The target is rhodanese from Nonlabens: MKKLILFISFLSISASIQAQEINELLHQYNRMSVPYITVQTLKMEYDQYIILDTRKKPEYEVSHLPGAIWVGEDFDAKKLNTLRHVIGDNPIVVYCSVGIRSEDYGEKALQAGFKNIFNLYGSIFSWKDAGYSLVDSNDMATERVHVFSKEWEKYLKTGEKVY

The starting binder is a nanobody, numbered sequentially along its chain: QVQLQESGGGLVQPGGSLRLSCAASGFTMSKNVMYWVRQAPEKGLEWVSTINRGGTEPYYKESVKGRFTVSRDNAKNTLYLQMNSLKPEDAAQYYCATVTVDSDDFPVSYRGQGTQVTVSS

Every structure and outcome here is a computed prediction, and none has been measured in an assay.

## V108S and Y110T

In the binder's CDR3, V108 rests against target T82, while Y110 only grazes target H85. What happens when V108S and Y110T make both small and polar?

The variant comes out about level with its parent, the starting design, so neither mutation is kept. Both contacts persist, and binder D105 gains one with target W70. Neither original side chain seems essential.

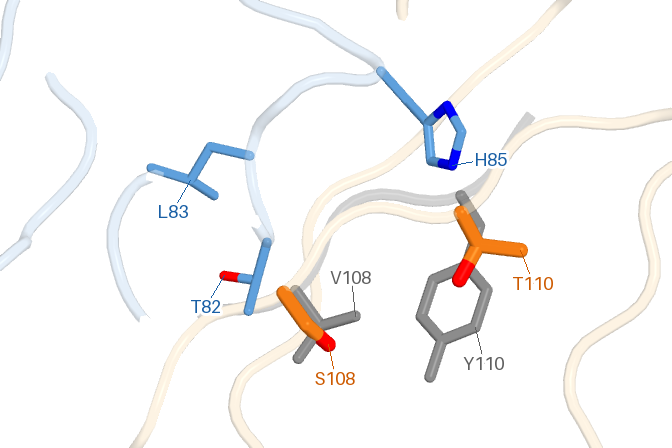
V108S and Y110T near target T82, L83 and H85, with old side chains gray, new ones orange and target residues blue. These views use one predicted model apiece and draw its polar contacts as dashes; the discussion ignores those that don't recur across predictions.

## R53G and G54A

Binder R53, in CDR2, meets target D139 through packing, a salt bridge and a backbone hydrogen bond; its neighbor G54 has no steady partner. What do R53G and G54A do?

Predicted stability is essentially unchanged, and the parent stays. Both new residues merely brush D139, which suggests that the arginine contributes less than its contacts imply.

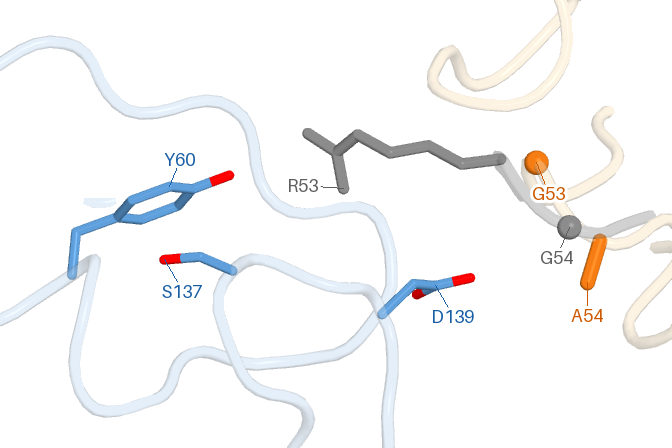
R53G and G54A beside target Y60, S137 and D139.

## G54K and S109M

In CDR3, binder S109 hydrogen-bonds to the backbone of target T82 and H85 and lies against L83 and H85. How does S109M fare alongside G54K, at a position without steady contacts?

The pair is predicted to destabilize the complex greatly and is dropped. No reliable bound arrangement emerges. Methionine lacks serine's hydroxyl and needs more room, a plausible cause, though the lysine may contribute.

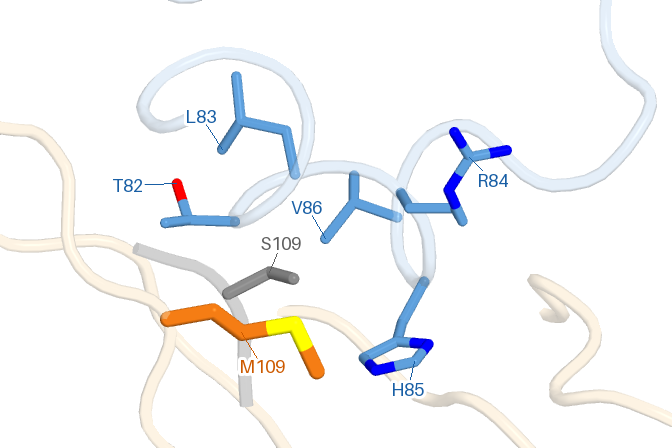
S109M beside the target stretch from T82 to V86.

## D105I and S109V

Binder D105, in CDR3, forms a salt bridge with target K57. What if D105I removes that charge while S109V puts a compact hydrophobic group beside target T82 and H85?

This variant comes out behind in the prediction, leaving the parent in place. Its position on the target is uncertain. Neither new side chain can make the old polar interactions, so either loss could matter.

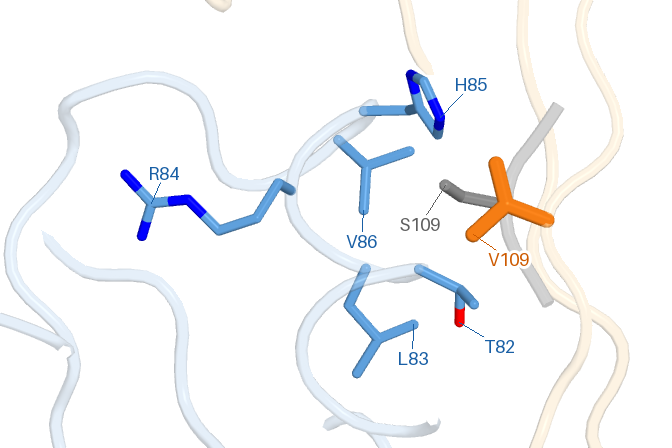
S109V with target T82, L83, H85 and V86.

## Y35V and D105E

In CDR1, binder Y35 leans on target V86. Y35V shrinks it, while D105E lengthens the acid paired with target K57. Which way does the prediction move?

The mutations are predicted to destabilize the complex, and both are discarded. The binder cannot be placed with confidence. Valine may fall short of V86, or glutamate may fit K57 poorly.

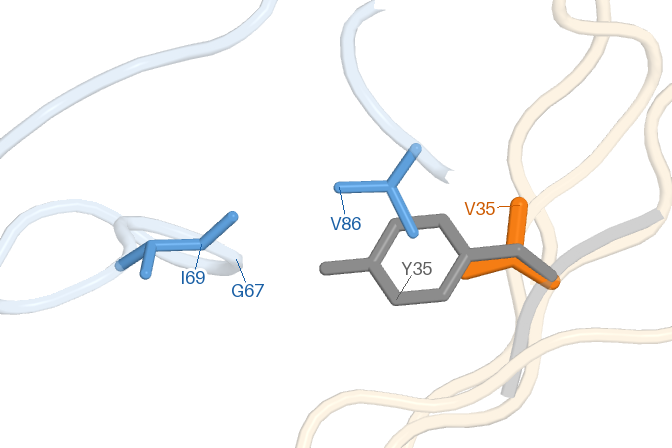
Y35V near target G67, I69 and V86.

## P107S

Binder P107, in CDR3, touches target L83 and hydrogen-bonds through its backbone to target T82. What follows when P107S trades the ring for a hydroxyl?

The variant comes out far ahead in the prediction and becomes the parent. S107 gives up the L83 contact, keeps the T82 bond and adds a hydrogen bond to the backbone of target W70. Elsewhere, binder N52 now touches target D139. The W70 bond probably explains the gain, since one small residue now links two stretches of the target.

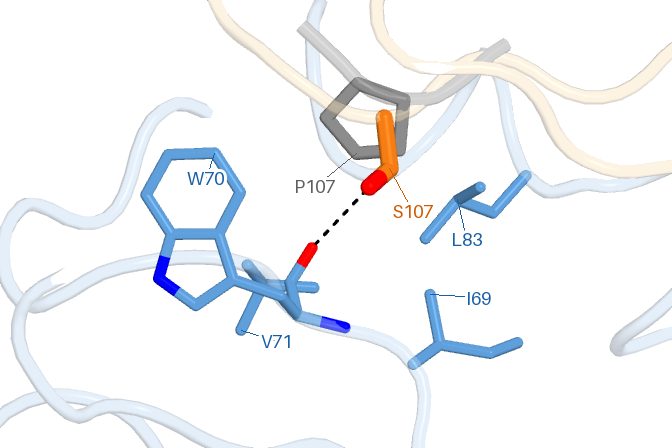
P107S among target I69, W70, V71 and L83.

## V108I and S109W

Binder V108 contacts target T82, and S109 nestles against target L83, H85 and V86 while bonding to the nearby backbone. What does added bulk from V108I and S109W do?

It is predicted to destabilize the complex severely, so the parent stands. There is no dependable bound model, but tryptophan seems too large for serine's niche and cannot reproduce its hydroxyl bonds. The isoleucine's share is unknown.

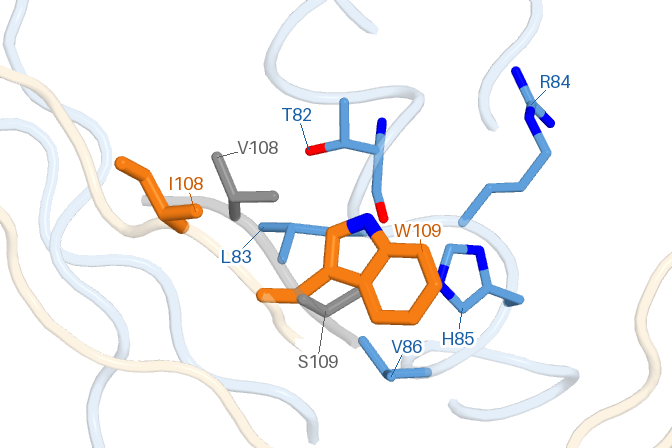
S109W and V108I along target T82 to V86.

## N52D and S107D

Binder N52, in CDR2, touches target D139, while S107 bonds to target W70 and T82. How does the complex respond to the acids introduced by N52D and S107D?

In the prediction this variant falls far behind, and it is set aside. No clear binding geometry appears. D52 may repel D139, and a charged D107 side chain cannot donate a hydrogen bond as serine can.

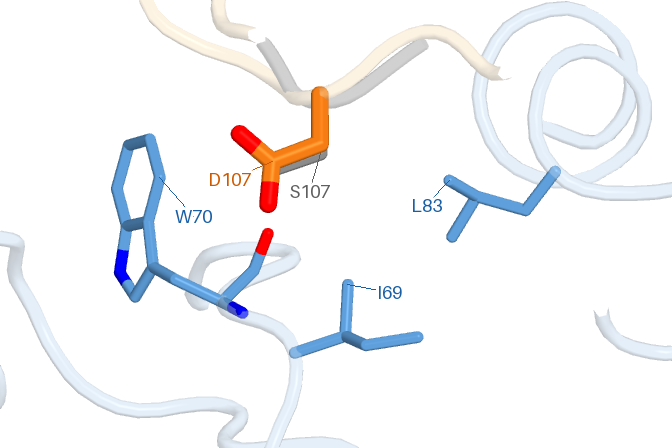
S107D near target I69, W70 and L83.

## V33T and R53K

Binder V33, in CDR1, has no lasting target contact, and R53 still pairs with target D139. Do the conservative mutations V33T and R53K change anything?

Together they are predicted to stabilize the complex, and both pass into the parent. K53 loses the salt bridge but keeps the packing and backbone bond with D139, adding a hydrogen bond to the backbone of target S137. That bond may be the benefit, although T33, still without a partner, could help indirectly.

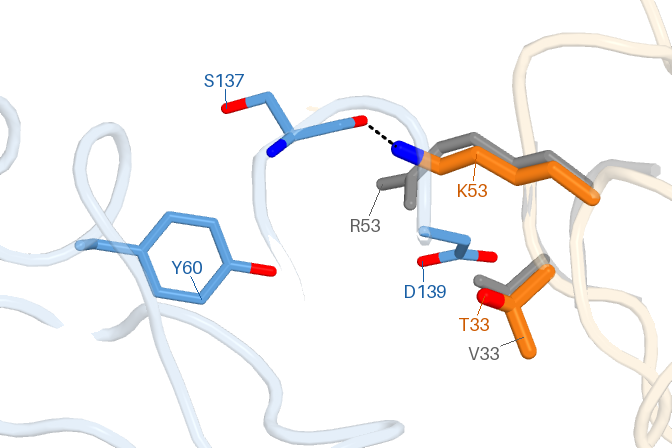
R53K and V33T, shown with target Y60, S137 and D139.

## Y59V

In CDR2, binder Y59 lies against target D47. What is the effect of removing its aromatic ring with Y59V?

The prediction hardly moves, and the parent keeps its tyrosine. Valine still reaches D47, although the backbone hydrogen bond from binder Y60 to D47 disappears. Both the ring and that bond appear dispensable.

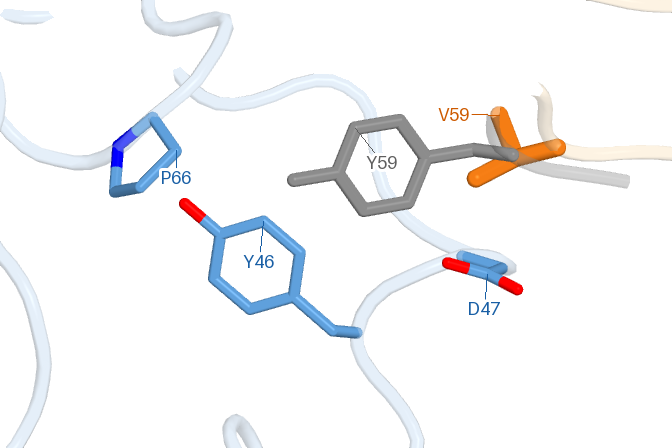
Y59V beside target Y46, D47 and P66.

## Y35M and S107E

Y35M puts a flexible chain where the binder's tyrosine meets target V86, and S107E replaces the serine bonded to target W70 and T82. Where does this variant land?

It comes out far behind in the prediction and is not retained. Without a trustworthy bound structure, the cause is uncertain. As with aspartate, glutamate at 107 may force a poorly solvated charge against the target backbone; losing Y35 could add to the cost.

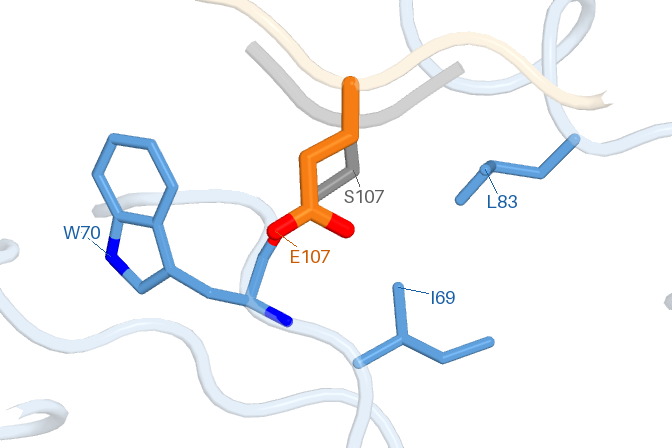
S107E near target I69, W70 and L83.

## T56G and T100V

Neither binder T56 in CDR2 nor T100 in CDR3 steadily touches the target. What should we expect from T56G and T100V?

They are predicted to destabilize the complex, so the parent is unchanged. The new residues make no steady contacts either, but binder E62 now sits near the like-charged target D47, and binder Y60 loses its bond to D47. Y59V shed that bond harmlessly, so repulsion or altered loop shape seems the likelier cause.

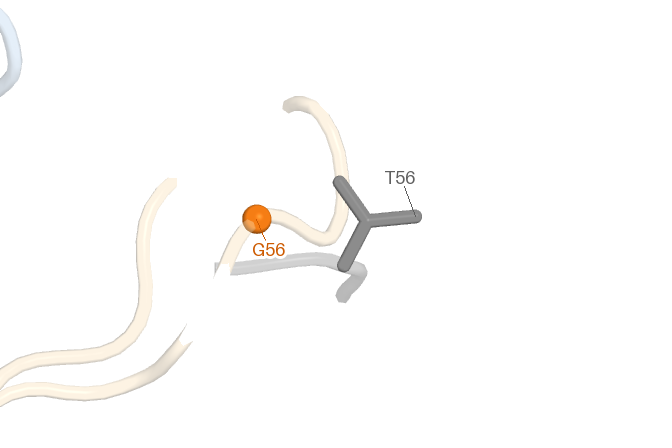
T56G, with no target residue close enough to draw.

## Y59S and F106Y

Binder Y59 contacts target D47, and F106, in CDR3, rests on target K79. What if Y59S removes one ring while F106Y adds a hydroxyl to the other?

This combination comes out ahead in the prediction and takes over as parent. Both residues keep their partners, while binder Y60 loses its backbone bond to D47. The contacts do not explain the gain, and neither mutation can take sole credit.

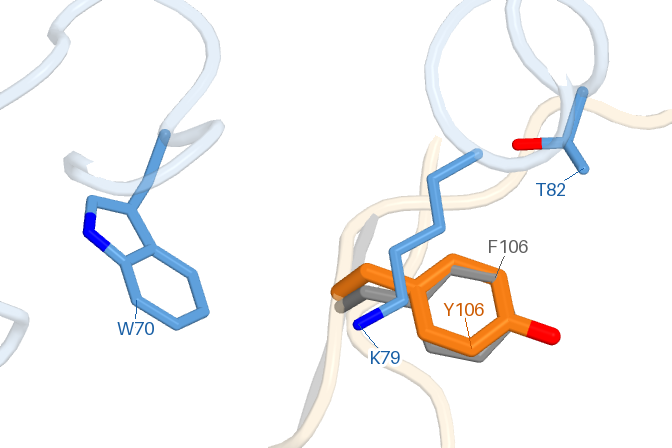
F106Y with target W70, K79 and T82.

## V99A and Y106F

Binder V99, in CDR3, sits against target I69, L83 and V86. How does trimming it with V99A play out when Y106F also restores phenylalanine beside target K79?

The pair is predicted to destabilize the complex, and neither mutation is carried forward. A99 reaches only V86, F106 stays on K79, and binder A97 picks up target H85. Poorer filling of the hydrophobic patch is a likely cause, though the lost hydroxyl may count too.

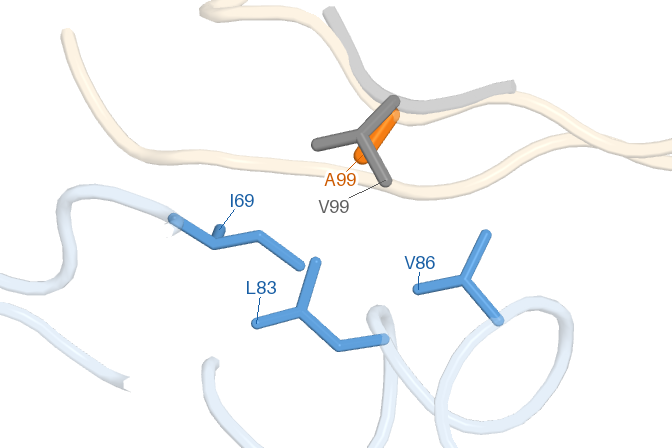
V99A facing target I69, L83 and V86.

## Y35R and Y110L

Binder Y35 lies on target V86, whereas Y110 just skims target H85. What comes of replacing both through Y35R and Y110L?

The variant comes out behind in the prediction, and the parent remains. Both contacts survive, so they offer no direct explanation. A charged arginine may suit hydrophobic V86 less well than an aromatic ring does.

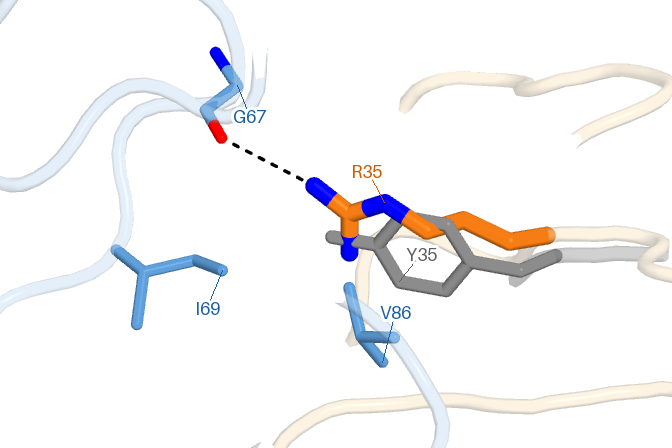
Y35R near target G67, I69 and V86.

## What the predictions favor

The best design carries V33T, R53K, Y59S, F106Y and P107S, has a confidently modelled interface, and comes out far ahead of the start in the prediction: QVQLQESGGGLVQPGGSLRLSCAASGFTMSKNTMYWVRQAPEKGLEWVSTINKGGTEPSYKESVKGRFTVSRDNAKNTLYLQMNSLKPEDAAQYYCATVTVDSDDYSVSYRGQGTQVTVSS

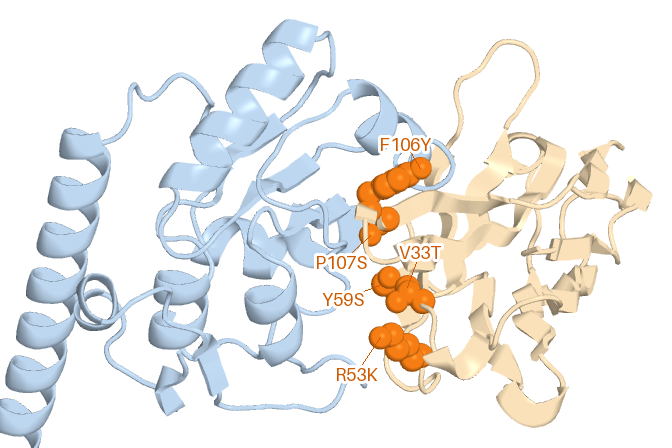
The whole final complex, with the target pale blue, the binder pale orange and side chains that differ from the start as orange spheres.

The predictions favor a CDR3 that brings small hydroxyl side chains up to the target's backbone. Binder S107, bonded to target W70 and T82, has the clearest support. Binder S109 plays a similar part at target T82 and H85, and every variant replacing it falls behind, though always with another mutation present.

Beside these serines, paired mutations point to valine at binder position 99, covering target I69, L83 and V86, and to tyrosine at 35, against V86. Lysine at 53, reaching target S137 and D139, is favored together with binder T33. So is tyrosine at 106, on target K79, together with binder S59. Binder positions 59, 108 and 110 tolerate smaller side chains.

The predictions argue against acids at 107, larger hydrophobic residues at 109, shrinking V99 and replacing Y35. They also warn against assuming that loop residues without target contacts are free to change.